Mutating a nanobody against a bacterial HD-GYP domain-containing protein

Target, a bacterial HD-GYP domain-containing protein: MGYPRGLKGQEIPLAARIFAVVDVYDALTSDRPYRKAWPKEKALAYLQEQGGKQLDPEVVAAFLRLIQEASEP

Starting nanobody, numbered sequentially along the chain: QVQLQESGGGLVQAGGSLRLSCAASGSIDDLEHVTWYRQAPGKQREWVATMYFSGFTSYASSVEGRFTLSRDNAKNTVYLQMNSLKPEDTAVYYCNLLWDADEYWGQGTQVTVSS

This is the structural model for those sequences.
């Protein structure tokens, strides 16, 4: 799987764009023997900041909504 | 204390190659998520490439096929191999690390590509 090249205007496949967001969030918020997990709020803020850079901003927005809904009692 | 140091920049003719290094020191014992950015004079900082936690890599379209990320865990270093360099690749290159609940930046290394 690869990202599209800019000269043709091809878009990175949606599945890959989703994978990038999930990968970053999951890794940042998981405890590891050698790395502290980020607080969820900090991880979400980072994802939001990266929208339009390494991450697709619409995927990030959708992901934030899903996380909020899953965390509600 | 955690510090990142970029190195490997310099002056190179168009068509040439450079390899940048992002080395971590202090208490960092793993480079988990490393991103390269660059900023040319008078321009906004732009994303170049990311090595994700899973080891997956992605590149800006302007550099894809020419730049390659790699890692040497024994040296606690991530490399950006830059081939087929163009004058428009001239910039200060910065590495960024996500580690231990924080974000870290290096001081930058200058890359100058002459025609």
């Amino acid at each position: 799987m690869g990202y599209p090249r800019g000269l043709k205007g091809q878009e990175i496949p949606l599945a890959a764009r989703i994978f990038a967001v999930v990968d970053v969030y999951d890794a940042l918020t998981s405890d590891r023997p050698y790395r502290k997990a980020w607080p969820k709020e900090k991880a979400l803020a980072y994802l939001q900041e990266q929208g339009g850079k390494q991450l697709d901003p619409e995927v990030v927005a959708a992901f934030l909504r899903l996380i909020q809904e899953a965390s509600e009692p | 204390q955690v510090q990142l140091q970029e190195s490997g920049g310099g002056l190179v003719q168009a068509g040439g190659s450079l390899r940048l290094s992002c080395a971590a020191s202090g208490s960092i014992d793993d480079l988990e998520h490393v991103t390269w950015y660059r900023q040319a004079p008078g321009k906004q900082r732009e994303w170049v490439a990311t090595m994700y936690f899973s080891g997956f890599t992605s590149y800006a379209s302007s550099v894809e096929g020419r730049f390659t990320l790699s890692r040497d865990n024994a040296k606690n270093t991530v490399y950006l191999q830059m081939n087929s360099l163009k004058p428009e690749d001239t910039a200060v290159y910065y590495c960024n690390l996500l580690w231990d609940a924080d974000e870290y930046w290096g001081q930058g290394t200058q890359v100058t590509v002459s025609s």

All structures and effects on binding described here are computed, not measured.

The first trial makes D100Q in the binder's CDR3, trading a negative charge for a neutral amide. The starting design, our first incumbent, has no reliable placement on the target, so D100 has no known partners. D100Q is predicted to be binding-neutral. The mutant cannot be placed reliably either, and the incumbent stays.

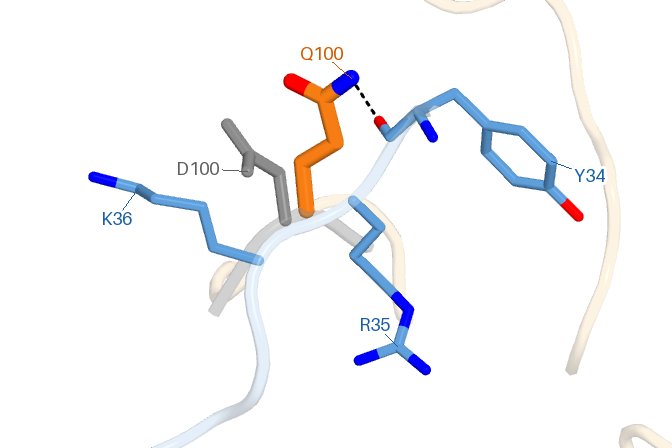
D100Q is shown near target Y34, R35 and K36, with the old side chain gray, the new one orange and target residues blue. Each close-up shows one of several predicted models, with close polar atoms joined by dashes; the description keeps to bonds found in a majority of the models.

Trial 2 is F53Y+E103R, which adds a hydroxyl to a CDR2 ring and reverses a charge in CDR3. Neither old residue has contacts we can trust. Under F53Y+E103R, predicted binding to the target is worse. The pose remains uncertain, and we cannot tell which mutation is responsible. Both are dropped.

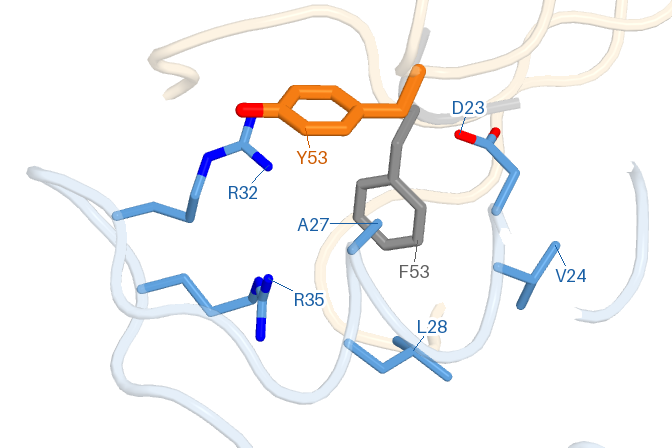
F53Y is shown with target D23, V24, A27 and L28.

Trial 3, S54R+D100Q, replaces a small CDR2 serine with a long, positive arginine and repeats the CDR3 amide, again at positions with no established partners. Due to this pair, the modelled interaction is undermined, and the incumbent stays. No dependable pose emerges. Since D100Q alone made little difference, S54R is the likelier cause.

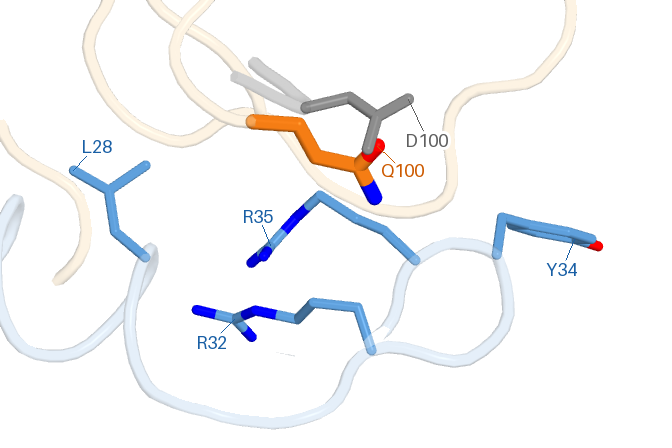
D100Q is shown near target R32, Y34 and R35, with the old binder laid onto the new pose.

Trial 4 makes E32F in CDR1, exchanging a glutamate of unknown role for an aromatic ring. E32F is expected to be binding-neutral and is not kept. With both versions lacking a credible pose, the tie says little about what this position would need in a docked complex.

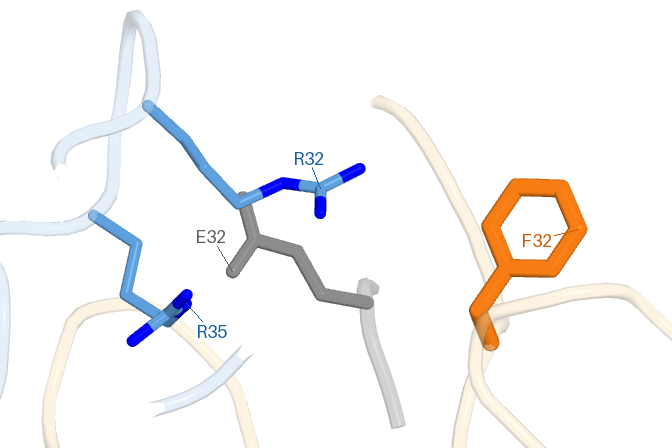
E32F is shown with target R32 and R35.

Trial 5, T35D, puts a negative charge at the end of CDR1, where the threonine has no assignable contacts. Under T35D, binding is predicted to be worse, so the threonine stays. There is no trustworthy structure to explain the loss, although aspartate generally suits a beta strand less well than threonine does.

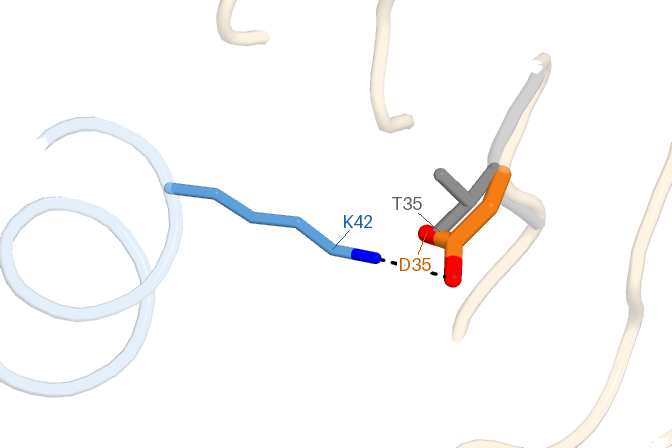
T35D is shown with target K42, with the old binder laid onto the new pose.

Trial 6 makes D29S, removing a charge from CDR1 while keeping the side chain small and polar. The partners of D29 are unknown. The computed interaction is undisturbed by D29S. Removing this charge does not settle the binder on the target, and the incumbent is retained.

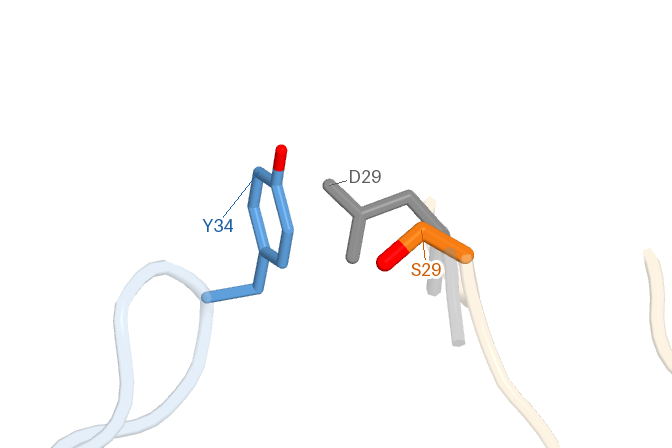
D29S is shown with target Y34.

Trial 7, D100Y, offers a large aromatic side chain in place of the CDR3 aspartate, whose contacts are still undefined. D100Y is binding-neutral in the prediction and is set aside. Like glutamine before it, tyrosine leaves the pose unresolved.

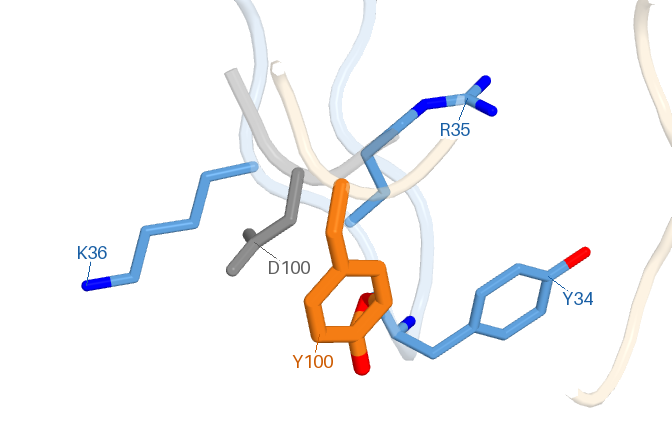
D100Y is shown with target Y34, R35 and K36.

Trial 8 makes Y52L in CDR2, replacing a tyrosine with no established contacts by a smaller, aliphatic leucine. Under Y52L, modelled binding is worse, and Y52 stays. The ring or its hydroxyl may contribute something, but without a firm pose we cannot say what.

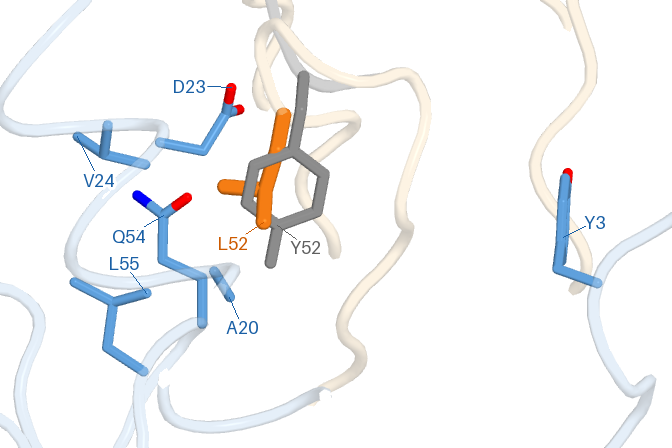
Y52L is shown with target A20, D23, V24 and Q54.

Trial 9, D100E+D102E, lengthens two acidic CDR3 side chains by one carbon each. Neither aspartate has known partners. The pair leaves the predicted interaction undisturbed and is not adopted. The placement is still uncertain, and the three replacements tried at position 100 suggest that its side chain is not what holds this design back.

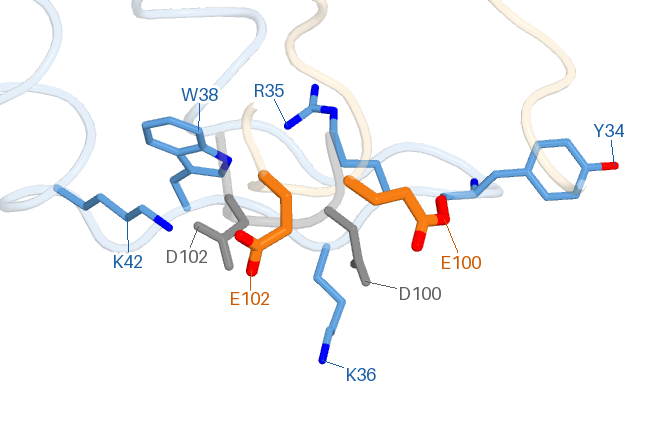
D100E+D102E is shown with target Y34, R35, K36, W38 and K42.

Trial 10 makes S58R in CDR2, putting arginine in place of a serine with no identifiable contacts. S58R is a large predicted gain for binding and becomes the incumbent. The binder now has a well-defined pose, in which R58 lies against A16 and R17 on a target helix and hydrogen bonds to the backbone of target Q54 in a loop. Reach is the likely explanation. Arginine can rest its long stem on the helix while its tip donates a hydrogen bond, which serine is too short to do. The nearby target R17 is also positive, so the benefit seems to come from shape and hydrogen bonding more than from charge pairing.

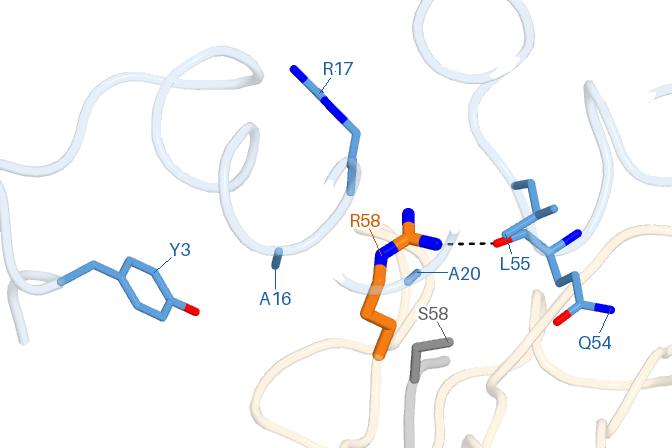
S58R is shown with target A16, R17 and Q54.

Trial 11 is T35D+F56Y. In the new incumbent, binder T35 only grazes target Q54, while F56 in CDR2 rests against target F19 and A20. Under T35D+F56Y, predicted binding is much worse, and both mutations are discarded. The binder loses its defined pose. T35D was already unfavorable alone and may force a charge into the interface without a partner, while F56Y would bring a polar hydroxyl to a nonpolar patch. Either could contribute, and F56Y is not tested alone.

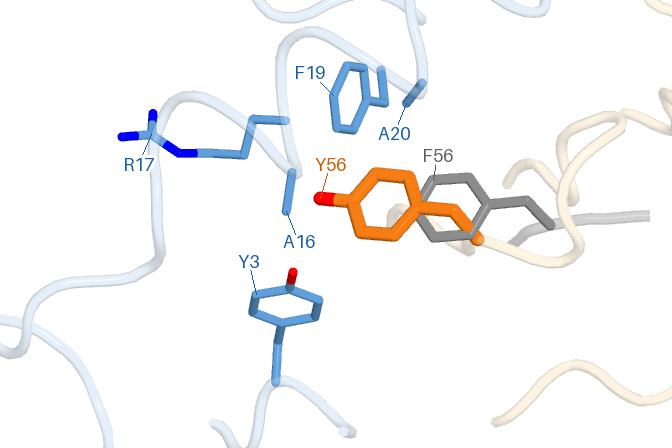
F56Y is shown with target A16, F19 and A20.

Trial 12 is E32Y+R58S. Binder E32 forms a salt bridge with target R32, and binder R58 holds target A16, R17 and the Q54 backbone. Due to E32Y+R58S, the modelled interaction is severely undermined, so the incumbent stays. Neither Y32 nor S58 keeps a stable contact. The pose shifts, and in CDR3 L98 comes away from target W38 and E103 from target Y46. Undoing S58R could plausibly account for much of this, given its effect alone, though the lost salt bridge may add to the damage. Notice that changes in two loops cost contacts in a third.

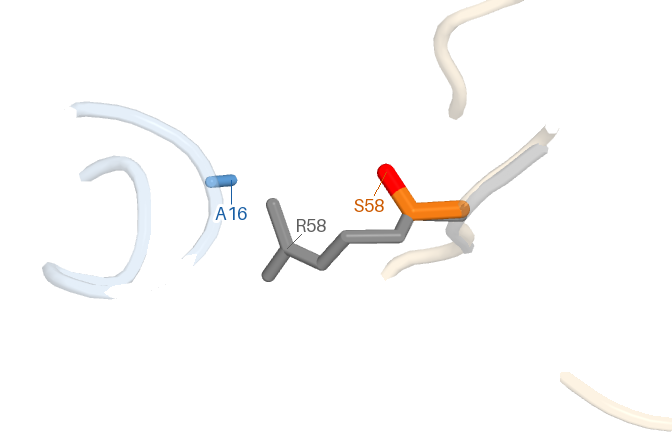
R58S is shown with target A16, with the old binder laid onto the new pose.

Trial 13, E32Y+F53P, again replaces the salt-bridging glutamate and also puts proline into CDR2. Binder F53 lays its ring on target V24 and A27 and hydrogen bonds through its backbone to target D23. E32Y+F53P is a large predicted loss for binding and is rejected. No reliable pose survives. Proline lacks both the aromatic ring and a backbone NH to donate, and it restricts the shape of the loop, so it is a reasonable suspect. Its effect cannot be separated from that of E32Y, however.

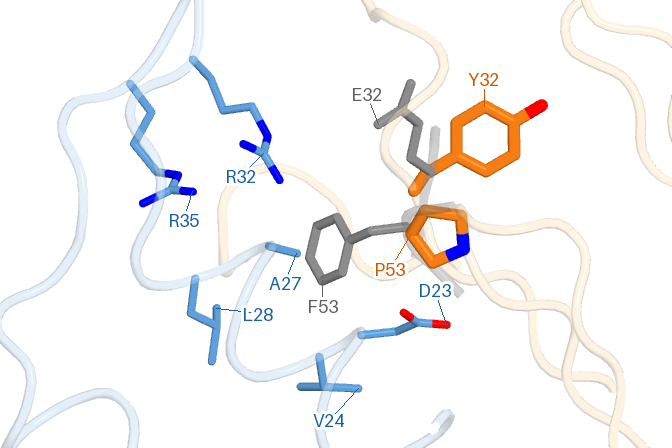
E32Y+F53P is shown with target D23, V24, A27 and R32.

Trial 14 makes A101T+E103Q in CDR3. Binder A101 touches target W38 and makes a backbone hydrogen bond to target K42, while E103 leans on target Y46. Under A101T+E103Q, binding is predicted to be better, and this design becomes the incumbent. T101 keeps the bond to K42 but gives up the W38 contact, and Q103 stays against Y46. New hydrogen bonds appear elsewhere, from binder H33 to target Y46 and from the backbone of binder D100 to target W38. The loop may be seating more snugly, and a neutral glutamine may be easier to accommodate near target E49 than a glutamate. Credit belongs to the pair, since neither mutation is tried alone.

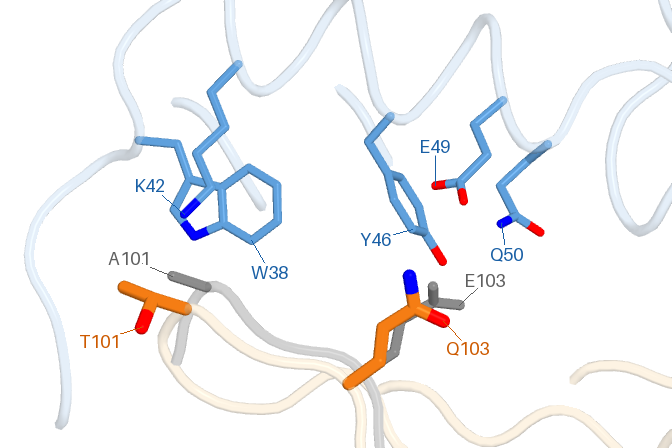
A101T+E103Q is shown with target W38, K42, Y46 and E49.

Trial 15, D29I, replaces a CDR1 aspartate that sits against target Y34 with a branched, hydrophobic side chain. Due to D29I, the computed interaction is reinforced, and the mutation is carried forward. Yet I29 makes no lasting contact with the target, so the contacts do not explain the gain. An effect on the shape of the loop is possible. Simple charge removal did not help with D29S, although that was tried before the binder had a defined pose.

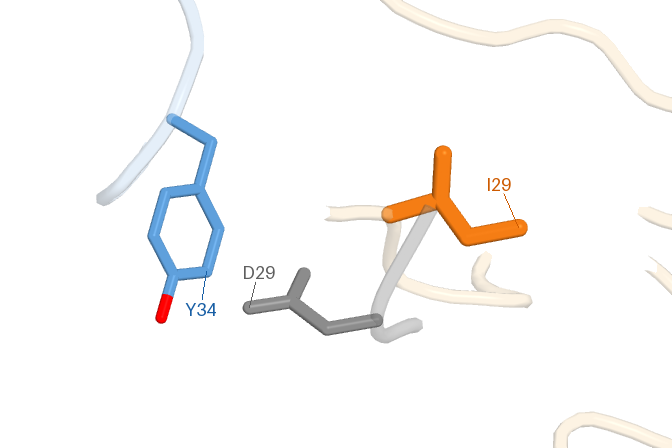
D29I is shown with target Y34.

Trial 16 makes I28V+L31I, two conservative changes in CDR1. Binder I28 touches target Y34, whereas L31 has no persistent partner. I28V+L31I is predicted to be binding-neutral, and the incumbent stays. The shorter V28 no longer holds Y34, and I31 finds no partner either, which suggests that the I28 contact contributes little.

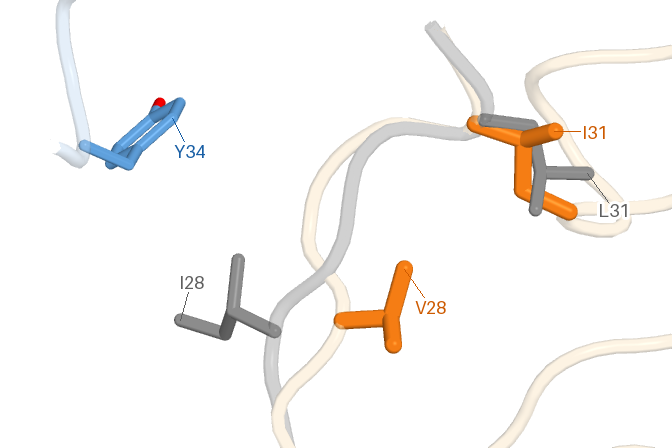
I28V+L31I is shown with target Y34.

The best design overall carries D29I+S58R+A101T+E103Q. It has a well-defined modelled interface and is predicted to bind far better than the starting nanobody.

Its sequence is: QVQLQESGGGLVQAGGSLRLSCAASGSIIDLEHVTWYRQAPGKQREWVATMYFSGFTRYASSVEGRFTLSRDNAKNTVYLQMNSLKPEDTAVYYCNLLWDTDQYWGQGTQVTVSS

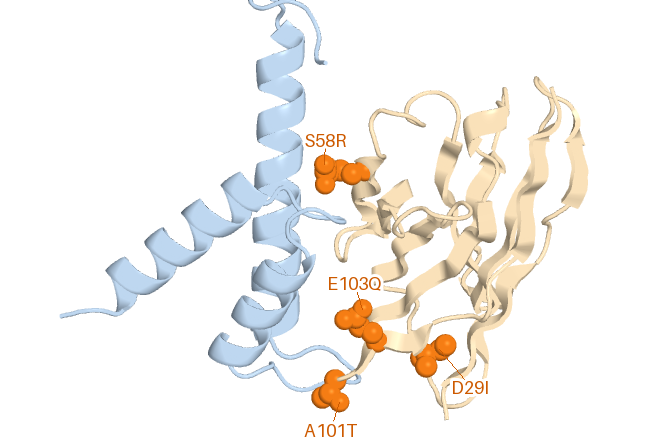
The whole final complex is shown with the target pale blue, the binder pale orange and the side chains that differ from the start as orange spheres.

The predictions favor a binder whose CDR2 covers the target's helical surface from A16 to L28. The clearest preference is for arginine at binder position 58, long enough to span target A16, R17 and the Q54 backbone. Beside it, aromatic rings cover nonpolar patches: binder Y52 meets target A20 and V24 and also bonds to the Q54 backbone, F53 covers V24, A27 and L28, and F56 covers A16 and F19. The backbones of binder F53 and S54 hydrogen bond to target D23.

In CDR3, the predictions favor threonine at 101 together with glutamine at 103, which in the final model touches target Y46 and hydrogen bonds to E49. The backbones of binder D100 and T101 engage target W38 and K42. Hydrophobic L98 sits among target L28, W38 and Y46, and W99 meets Y34. In CDR1, isoleucine is preferred to aspartate at 29, binder E32 pairs with target R32, and H33 bonds to target Y46 and Q54. Binder T50 and the framework's Y37 and W47 complete the interface around target Q50, K53 and Q54. Several of these positions are never varied, so their roles rest on the modelled structure alone.

The predictions argue against shortening binder R58, putting aspartate at 35 or replacing Y52 with leucine. With less certainty, because they appear only in pairs, they also disfavor tyrosine at 32, 53 or 56, proline at 53 and arginine at 54 or 103.